Antibody variants against the EIIB type-1 domain of the Staphylococcus haemolyticus PTS system MurNAc-GlcNAc-specific EIIBC component

Target sequence: QQLAHHILDAVGGIDNVDNIIHCMTRVRLKINNETQVDYPKLKNIEGVLGVIQDERLQIVVGPGTVNEVSAEMVKLSGVQLGE

Starting Fv, with heavy chain (HC) and light chain (LC) each numbered sequentially: VH: EVTLKESGPALVKPTQTLTLTCTFSGFSRSTKRMSFGWIRQPPGKALEWLANINHNDNKFYNPSLKNRLTISKDTSKNQVVLTMTNMDPVDTATYYCARRSISGFDVWGQGTMVTVSS VL: DIQMTQSPSSLSASVGDRVTITCLASEDINGYLAWYQQKPGKAPKLLIYADDELESGVPSRFSGSGSGTDYTLTISSLQPEDFATYYCQQYTIRLSTFGGGTKVEIK

Backbone model:
Amino acid sequence: QQLAHHILDAVGGIDNVDNIIHCMTRVRLKINNETQVDYPKLKNIEGVLGVIQDERLQIVVGPGTVNEVSAEMVKLSGVQLGE
Amino acid sequence: EVTLKESGPALVKPTQTLTLTCTFSGFSRSTKRMSFGWIRQPPGKALEWLANINHNDNKFYNPSLKNRLTISKDTSKNQVVLTMTNMDPVDTATYYCARRSISGFDVWGQGTMVTVSS
Amino acid sequence: DIQMTQSPSSLSASVGDRVTITCLASEDINGYLAWYQQKPGKAPKLLIYADDELESGVPSRFSGSGSGTDYTLTISSLQPEDFATYYCQQYTIRLSTFGGGTKVEIK
């Protein structure tokens, strides 16, 4: 339950996330300002298995947790879960 | 360093619509990148959450009051605006605006007292 | 709707006392709980968020604990500046419910 909170903090806070989507093992974030992302902090969060920067910032979380983490991020930020 | 200041009428008659403005300053980013809330407190009573607006302009309202409340941001003026319709003497309270972060409401205005009476 | 029941509604204590305030949620709130301090005529001040994280500048005598529906604010050694009203809050952006408050008074 704290994983979503820690990820949002490490990516520059709720205000730095424009959009959240997910797939089987990854949360994929549209980031407003990349310079606000603390990549060392993000990579060191317990439960974050990998970080991939592509069109979106991709955060690998374990199988079976991605839906819960995504839902908690929506609860904290109010950002709509997108397509 | 963010500061918030509420403004609006000190006295409102029953049935009138209240409009409150929160003006914020002390940061380098526009208002569209911040989240805010409004909270009220009747004299001697508990805090009551009214509404939140996030950085993506999504709006959330206290369910018991949602038909009376509208929250919006005016990004050109660095303002968050709350409108509350059909005011009643029970709505007499101090109204606060606050910044909403991952940590809850971390910055508060001083509040503005609104009295509803004939 | 989530209801937050705070107890006690008031308490009297002396400087140096250990003070405990409880907050009960009507359903599991997953640790998304904050504590605020409010002095007369002033706006509330955030003390604790995420159940047990101290806001910057808050003295270490304040601590939070709990899980699920049951949460506690503890002041380990009450100081003169701690006489105030304390509020708990379940906080998500969608719903931000406050408890009824606890007034801490000097004995």

All structures and binding effects here are computed rather than measured, and only experiments could confirm them.

1. Problem: HC S35 hydrogen-bonds to target D15. What does HC S35N do? Solution: Predicted binding is about the same, and the starting design remains the running best. The asparagine only grazes target I14 and D15. New contacts elsewhere, including LC Y91 against target H5, may offset the lost bond.

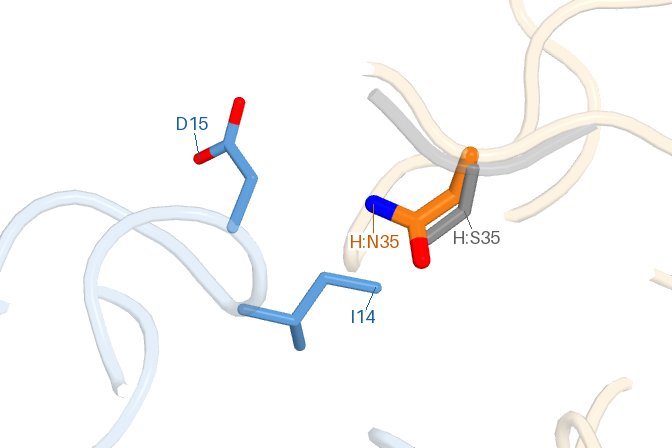
HC S35N beside target I14 and D15, with the old side chain gray, the new one orange and target residues blue. The close-ups each come from a single predicted structure, whose polar contacts are dashed; the text follows the consensus of the predictions, so the two can differ.

2. Problem: HC R33 forms a salt bridge with target D18, bonds to the D15 backbone and touches N32. HC I102 rests against target H5, L8, I14 and L76, with a backbone bond to H5. LC Y32 bonds to target E72 and touches L76. How does HC R33L + HC I102S + LC Y32K fare? Solution: It roughly ties the running best in silico and is not kept. HC L33 retains only target N32, and HC S102 only L8. LC K32 pairs with target E72, which may compensate, although it also approaches the positive K75.

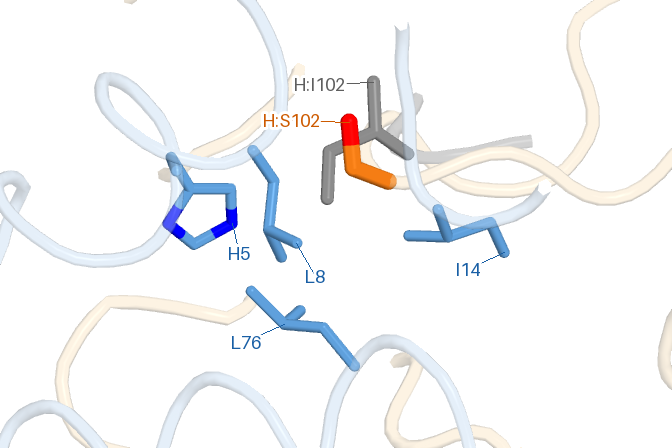
HC I102S with target H5, L8, I14 and L76.

3. Problem: HC R33 holds target D15, D18 and N32, while LC I93 touches target L76 and S77 and bonds backbone to backbone with K75. What follows from HC R33G + LC I93F? Solution: The pair is computed to be favorable and becomes the running best. Glycine gives up the salt bridge, but LC F93 keeps the backbone bond and spreads over target I14, L76, S77 and G78. The ring's broader packing plausibly helps, though this trial cannot separate the edits.

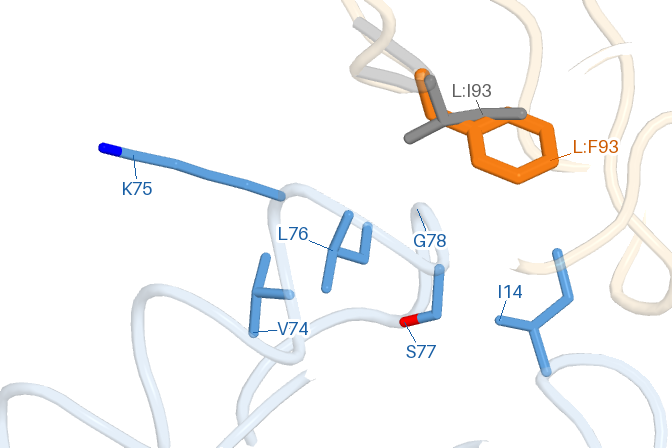
LC I93F with target I14 and V74 through G78.

4. Problem: LC F93 now covers target I14, L76, S77 and G78. What happens with LC F93I alone? Solution: The variant underperforms in silico, so phenylalanine stays. Isoleucine keeps the bond to target K75 but packs against only S77 and G78. This isolates a benefit of the ring in this background, probably its reach to the hydrophobic I14 and L76.

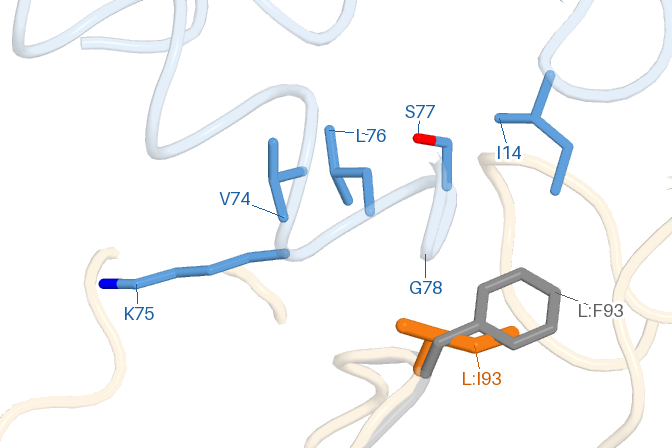
LC F93I with target I14 and V74 through G78.

5. Problem: HC S30 lies at the fringe of target N32, and HC N58 skims target G78, V79 and Q80. Does HC S30H + HC N58L change the result? Solution: The computed effect is neutral, and the running best stands. HC H30 brushes target N33, and HC L58 settles against target Q80. HC N54 and H55 each lose a bond to the target backbone, so added packing and lost bonds may cancel.

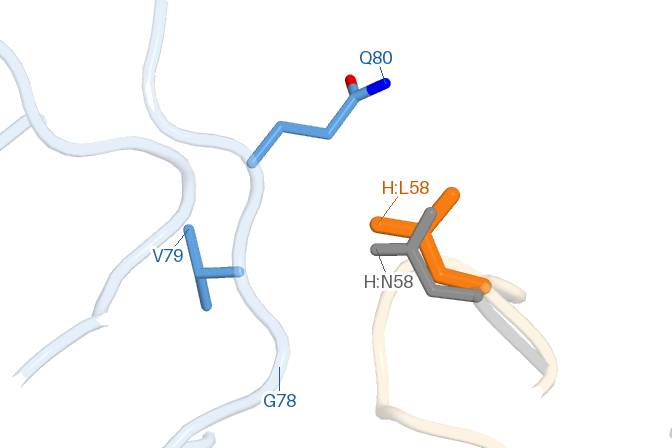
HC N58L with target G78, V79 and Q80.

6. Problem: HC S35 bonds to target D15 through both side chain and backbone, and HC I102 contacts target H5, L8, I14 and L76. What is the effect of HC S35T + HC I102L? Solution: It is predicted to diminish binding sharply and is dropped. The complex cannot be modelled reliably, so contacts offer no explanation. Threonine's branch might crowd the space near target D15, but neither edit is isolated.

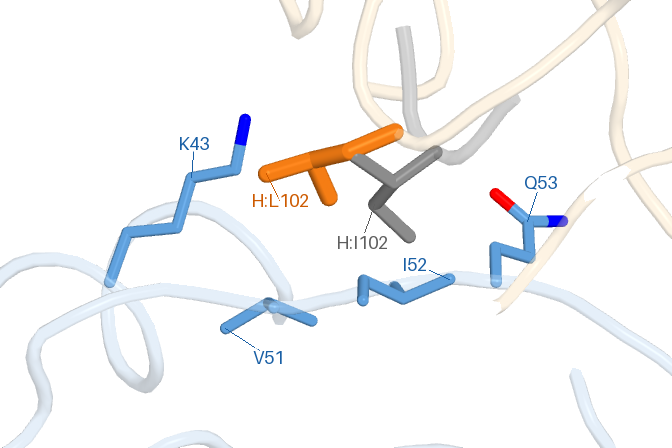
HC I102L, with the old binder laid onto the new pose, and target K43, V51, I52 and Q53.

7. Problem: HC G33 scarcely reaches target D15, and HC I102 still sits against target H5, L8, I14 and L76. How does HC G33R + HC I102L compare? Solution: This pair outperforms the running best in silico and replaces it. Arginine regains its contacts with target D15, D18 and N32. Leucine loses the backbone bond to target H5 but extends its packing to D9. Either edit could supply the gain. Since leucine is acceptable here, trial 6 more likely reflects the threonine or that particular combination.

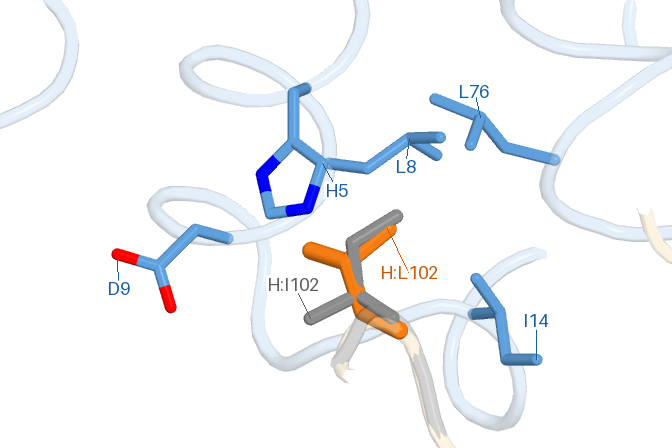
HC I102L with target H5, L8, D9, I14 and L76.

8. Problem: HC R33 again pairs with target D18, and HC N54 hydrogen-bonds to the backbone of target S77 and G78. What does HC R33S + HC N54Y do? Solution: The combination is computed to be strongly unfavorable and is set aside. No trustworthy binding geometry emerges. Earlier variants tolerated losing the arginine, so suspicion falls on the tyrosine, which may be too bulky so near the target backbone.

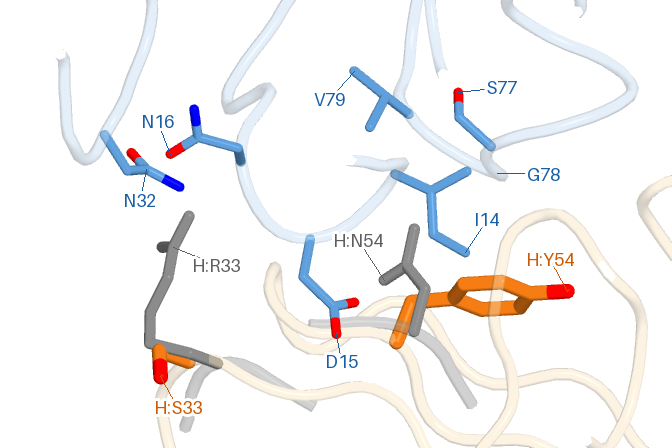
HC N54Y + HC R33S with target I14, D15, N32, S77 and G78.

9. Problem: HC S35 bonds to target D15. LC F93 covers target I14 and L76 through G78 and bonds to the backbone of K75, a residue LC R94 only grazes. What comes of HC S35N + LC F93I + LC R94M? Solution: Together they are predicted to boost binding, and all are carried forward. LC M94 takes over the backbone bond to target K75 and the packing on S77 and G78, LC I93 shifts against K75, and HC N35 makes only glancing contacts. Singly, in earlier backgrounds, HC S35N was neutral and LC F93I unfavorable. This suggests that methionine lets the loop sit differently, perhaps aided by removing a positive charge near target K75.

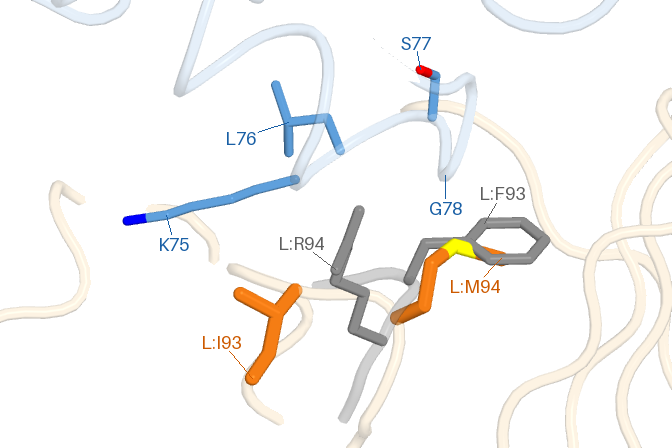
LC F93I + LC R94M, with the old binder laid onto the new pose, and target K75 through G78.

10. Problem: HC R33 engages target D15, D18 and N32, and HC L102 touches target H5, L8, D9 and I14. Where does HC R33G + HC L102I rank? Solution: It underperforms in silico, leaving the running best unchanged. Glycine forfeits the salt bridge, and isoleucine trades target D9 for L76. As in trial 7, arginine with leucine is the preferred pair, although their separate shares remain unknown.

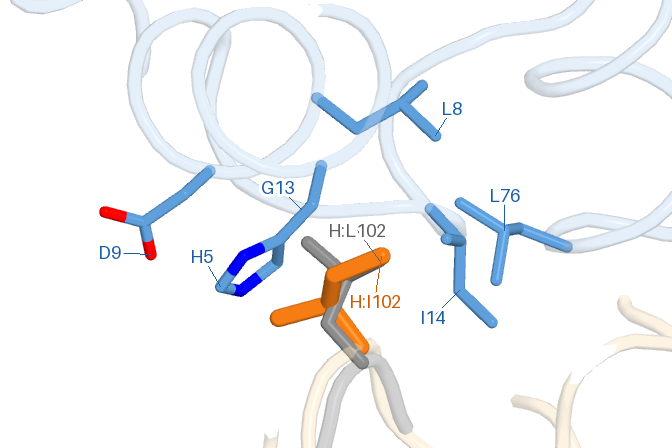
HC L102I with target H5, L8, D9, I14 and L76.

11. Problem: HC F60 lies on target G78, and the LC G31 backbone bonds to target Q2. LC Y32 touches target Q2, H5, E72 and L76 and bonds to E72. What about HC F60S + LC G31S + LC Y32H? Solution: These edits are predicted to diminish binding greatly, and none is kept. HC S60 has no lasting contact, LC S31 turns to target Q1, and LC H32 retains only target E72 and L76. LC M94 also loses its backbone bond. Shrinking both aromatic side chains probably costs packing, but the blame cannot be divided.

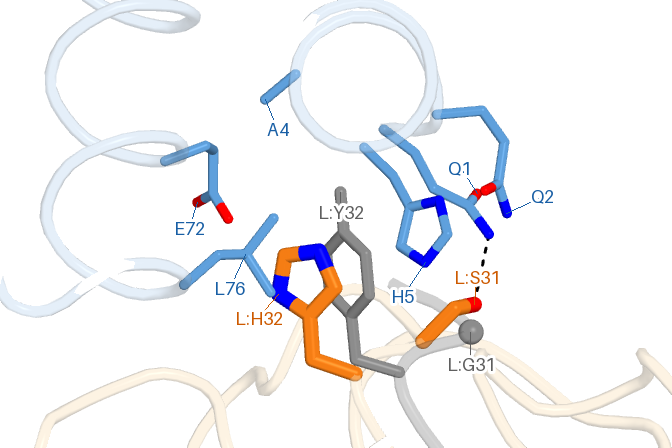
LC Y32H + LC G31S with target Q1, Q2, H5, E72 and L76.

12. Problem: HC N56 hydrogen-bonds to the backbone of target D18. How does HC N56K fare? Solution: The edit is computed to be slightly favorable and joins the running best. Lysine gives up the bond and lies against target D18. A positive charge plausibly suits this acidic neighbor, although no salt bridge is modelled.

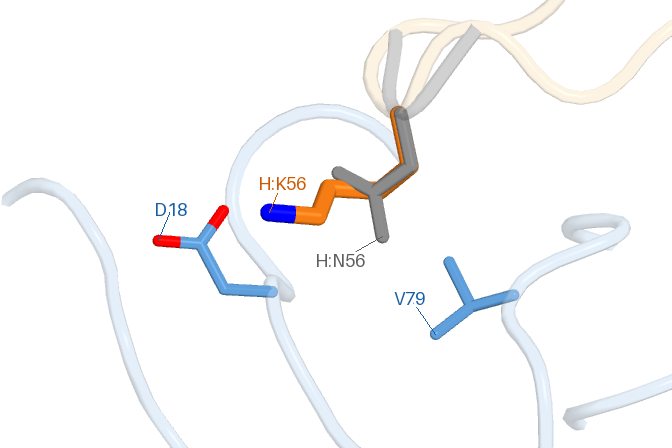
HC N56K with target D18 and V79.

13. Problem: HC K56 rests on target D18, and LC Y32 spans target Q2, H5, E72 and L76. What results from HC K56E + LC Y32H? Solution: In silico the pair underperforms by a wide margin and is discarded. HC E56 puts a negative charge beside target D18. LC H32 again misses target Q2 and H5, and LC N30 and G31 lose their backbone bonds to Q2. Repulsion and reduced contact may both contribute.

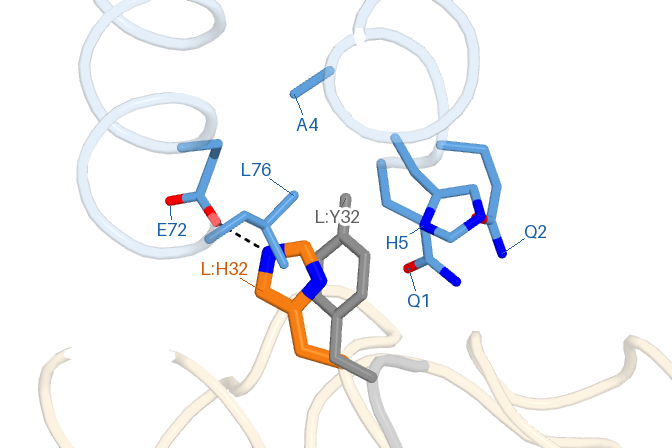
LC Y32H with target Q2, H5, E72 and L76.

14. Problem: HC F60 covers target G78, while LC N30 bonds to target E72 and, through its backbone, Q2. What does HC F60N + LC N30R do? Solution: It is computed to be highly unfavorable, so the running best holds. HC N60 makes no stable contact, and LC I93 and M94 lose some packing. LC R30 forms a salt bridge with target E72 but sits near the positive K75. The missing ring, shared with trial 11, is a likely cause, and repulsion may add to it.

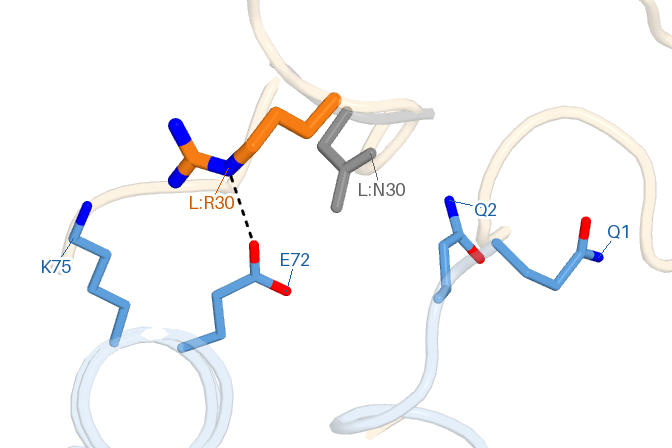
LC N30R with target Q1, Q2, E72 and K75.

15. Problem: HC F60 touches target G78, and LC Y32 contacts target Q2, H5, E72 and L76. LC M94 bonds to the target K75 backbone and lies along S77 and G78. How does HC F60Q + LC Y32L + LC M94H compare? Solution: The set is predicted to diminish binding severely and is not adopted. The modelled complex is too uncertain to yield contacts. Replacing several packing side chains at once may remove too much support.

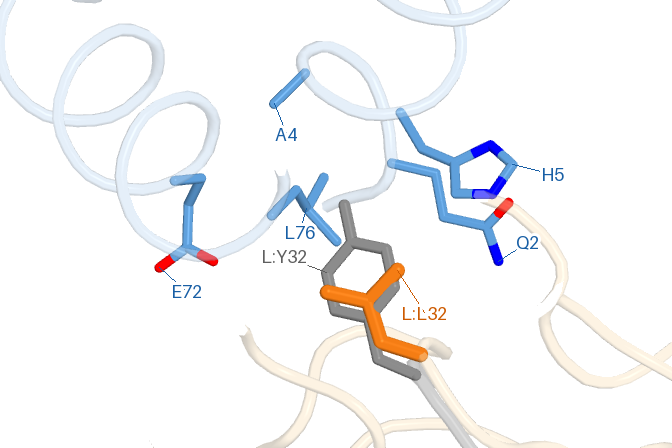
LC Y32L with target Q2, H5, E72 and L76.

The overall best is the design from trial 12, which far outperforms the start in silico and differs from it by HC S35N + HC N56K + HC I102L + LC R94M.

Its sequence: VH: EVTLKESGPALVKPTQTLTLTCTFSGFSRSTKRMNFGWIRQPPGKALEWLANINHKDNKFYNPSLKNRLTISKDTSKNQVVLTMTNMDPVDTATYYCARRSLSGFDVWGQGTMVTVSS VL: DIQMTQSPSSLSASVGDRVTITCLASEDINGYLAWYQQKPGKAPKLLIYADDELESGVPSRFSGSGSGTDYTLTISSLQPEDFATYYCQQYTIMLSTFGGGTKVEIK

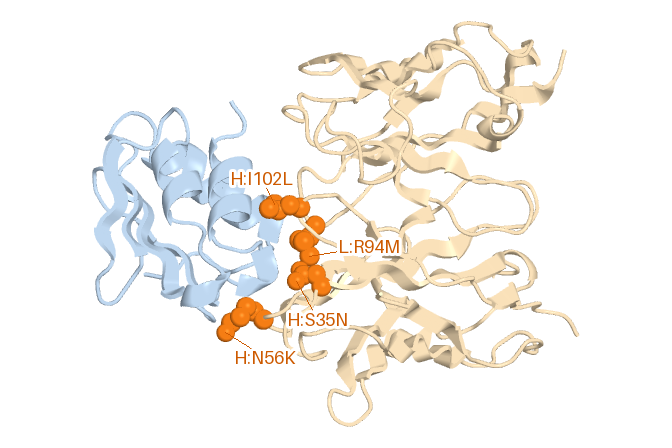
The final complex, with the target pale blue, the binder pale orange and side chains that differ from the start as orange spheres.

Around target D15 and D18, the predictions favor positive and hydrogen-bonding side chains: arginine at HC 33, histidine at HC 55 and, by a small margin, lysine at HC 56. Against target L8 and I14, they favor leucine at HC 102, a preference seen only together with HC R33.

Along target K75 through G78, the favored design combines hydrogen bonds to the target backbone, from HC N54, HC R100 and LC M94, with nonpolar cover from HC F60 and LC M94. When LC 94 is arginine, phenylalanine is preferred to isoleucine at LC 93. Near target Q2 and E72, LC N30 and G31 supply hydrogen bonds, and tyrosine at LC 32 reaches across to target H5 and L76.

The predictions argue against an acidic residue at HC 56, a bulky ring at HC 54, threonine at HC 35, smaller polar residues at HC 60 and histidine at LC 32. Each of these warnings is inferred from combined edits, so it is less certain than a preference isolated by a single edit.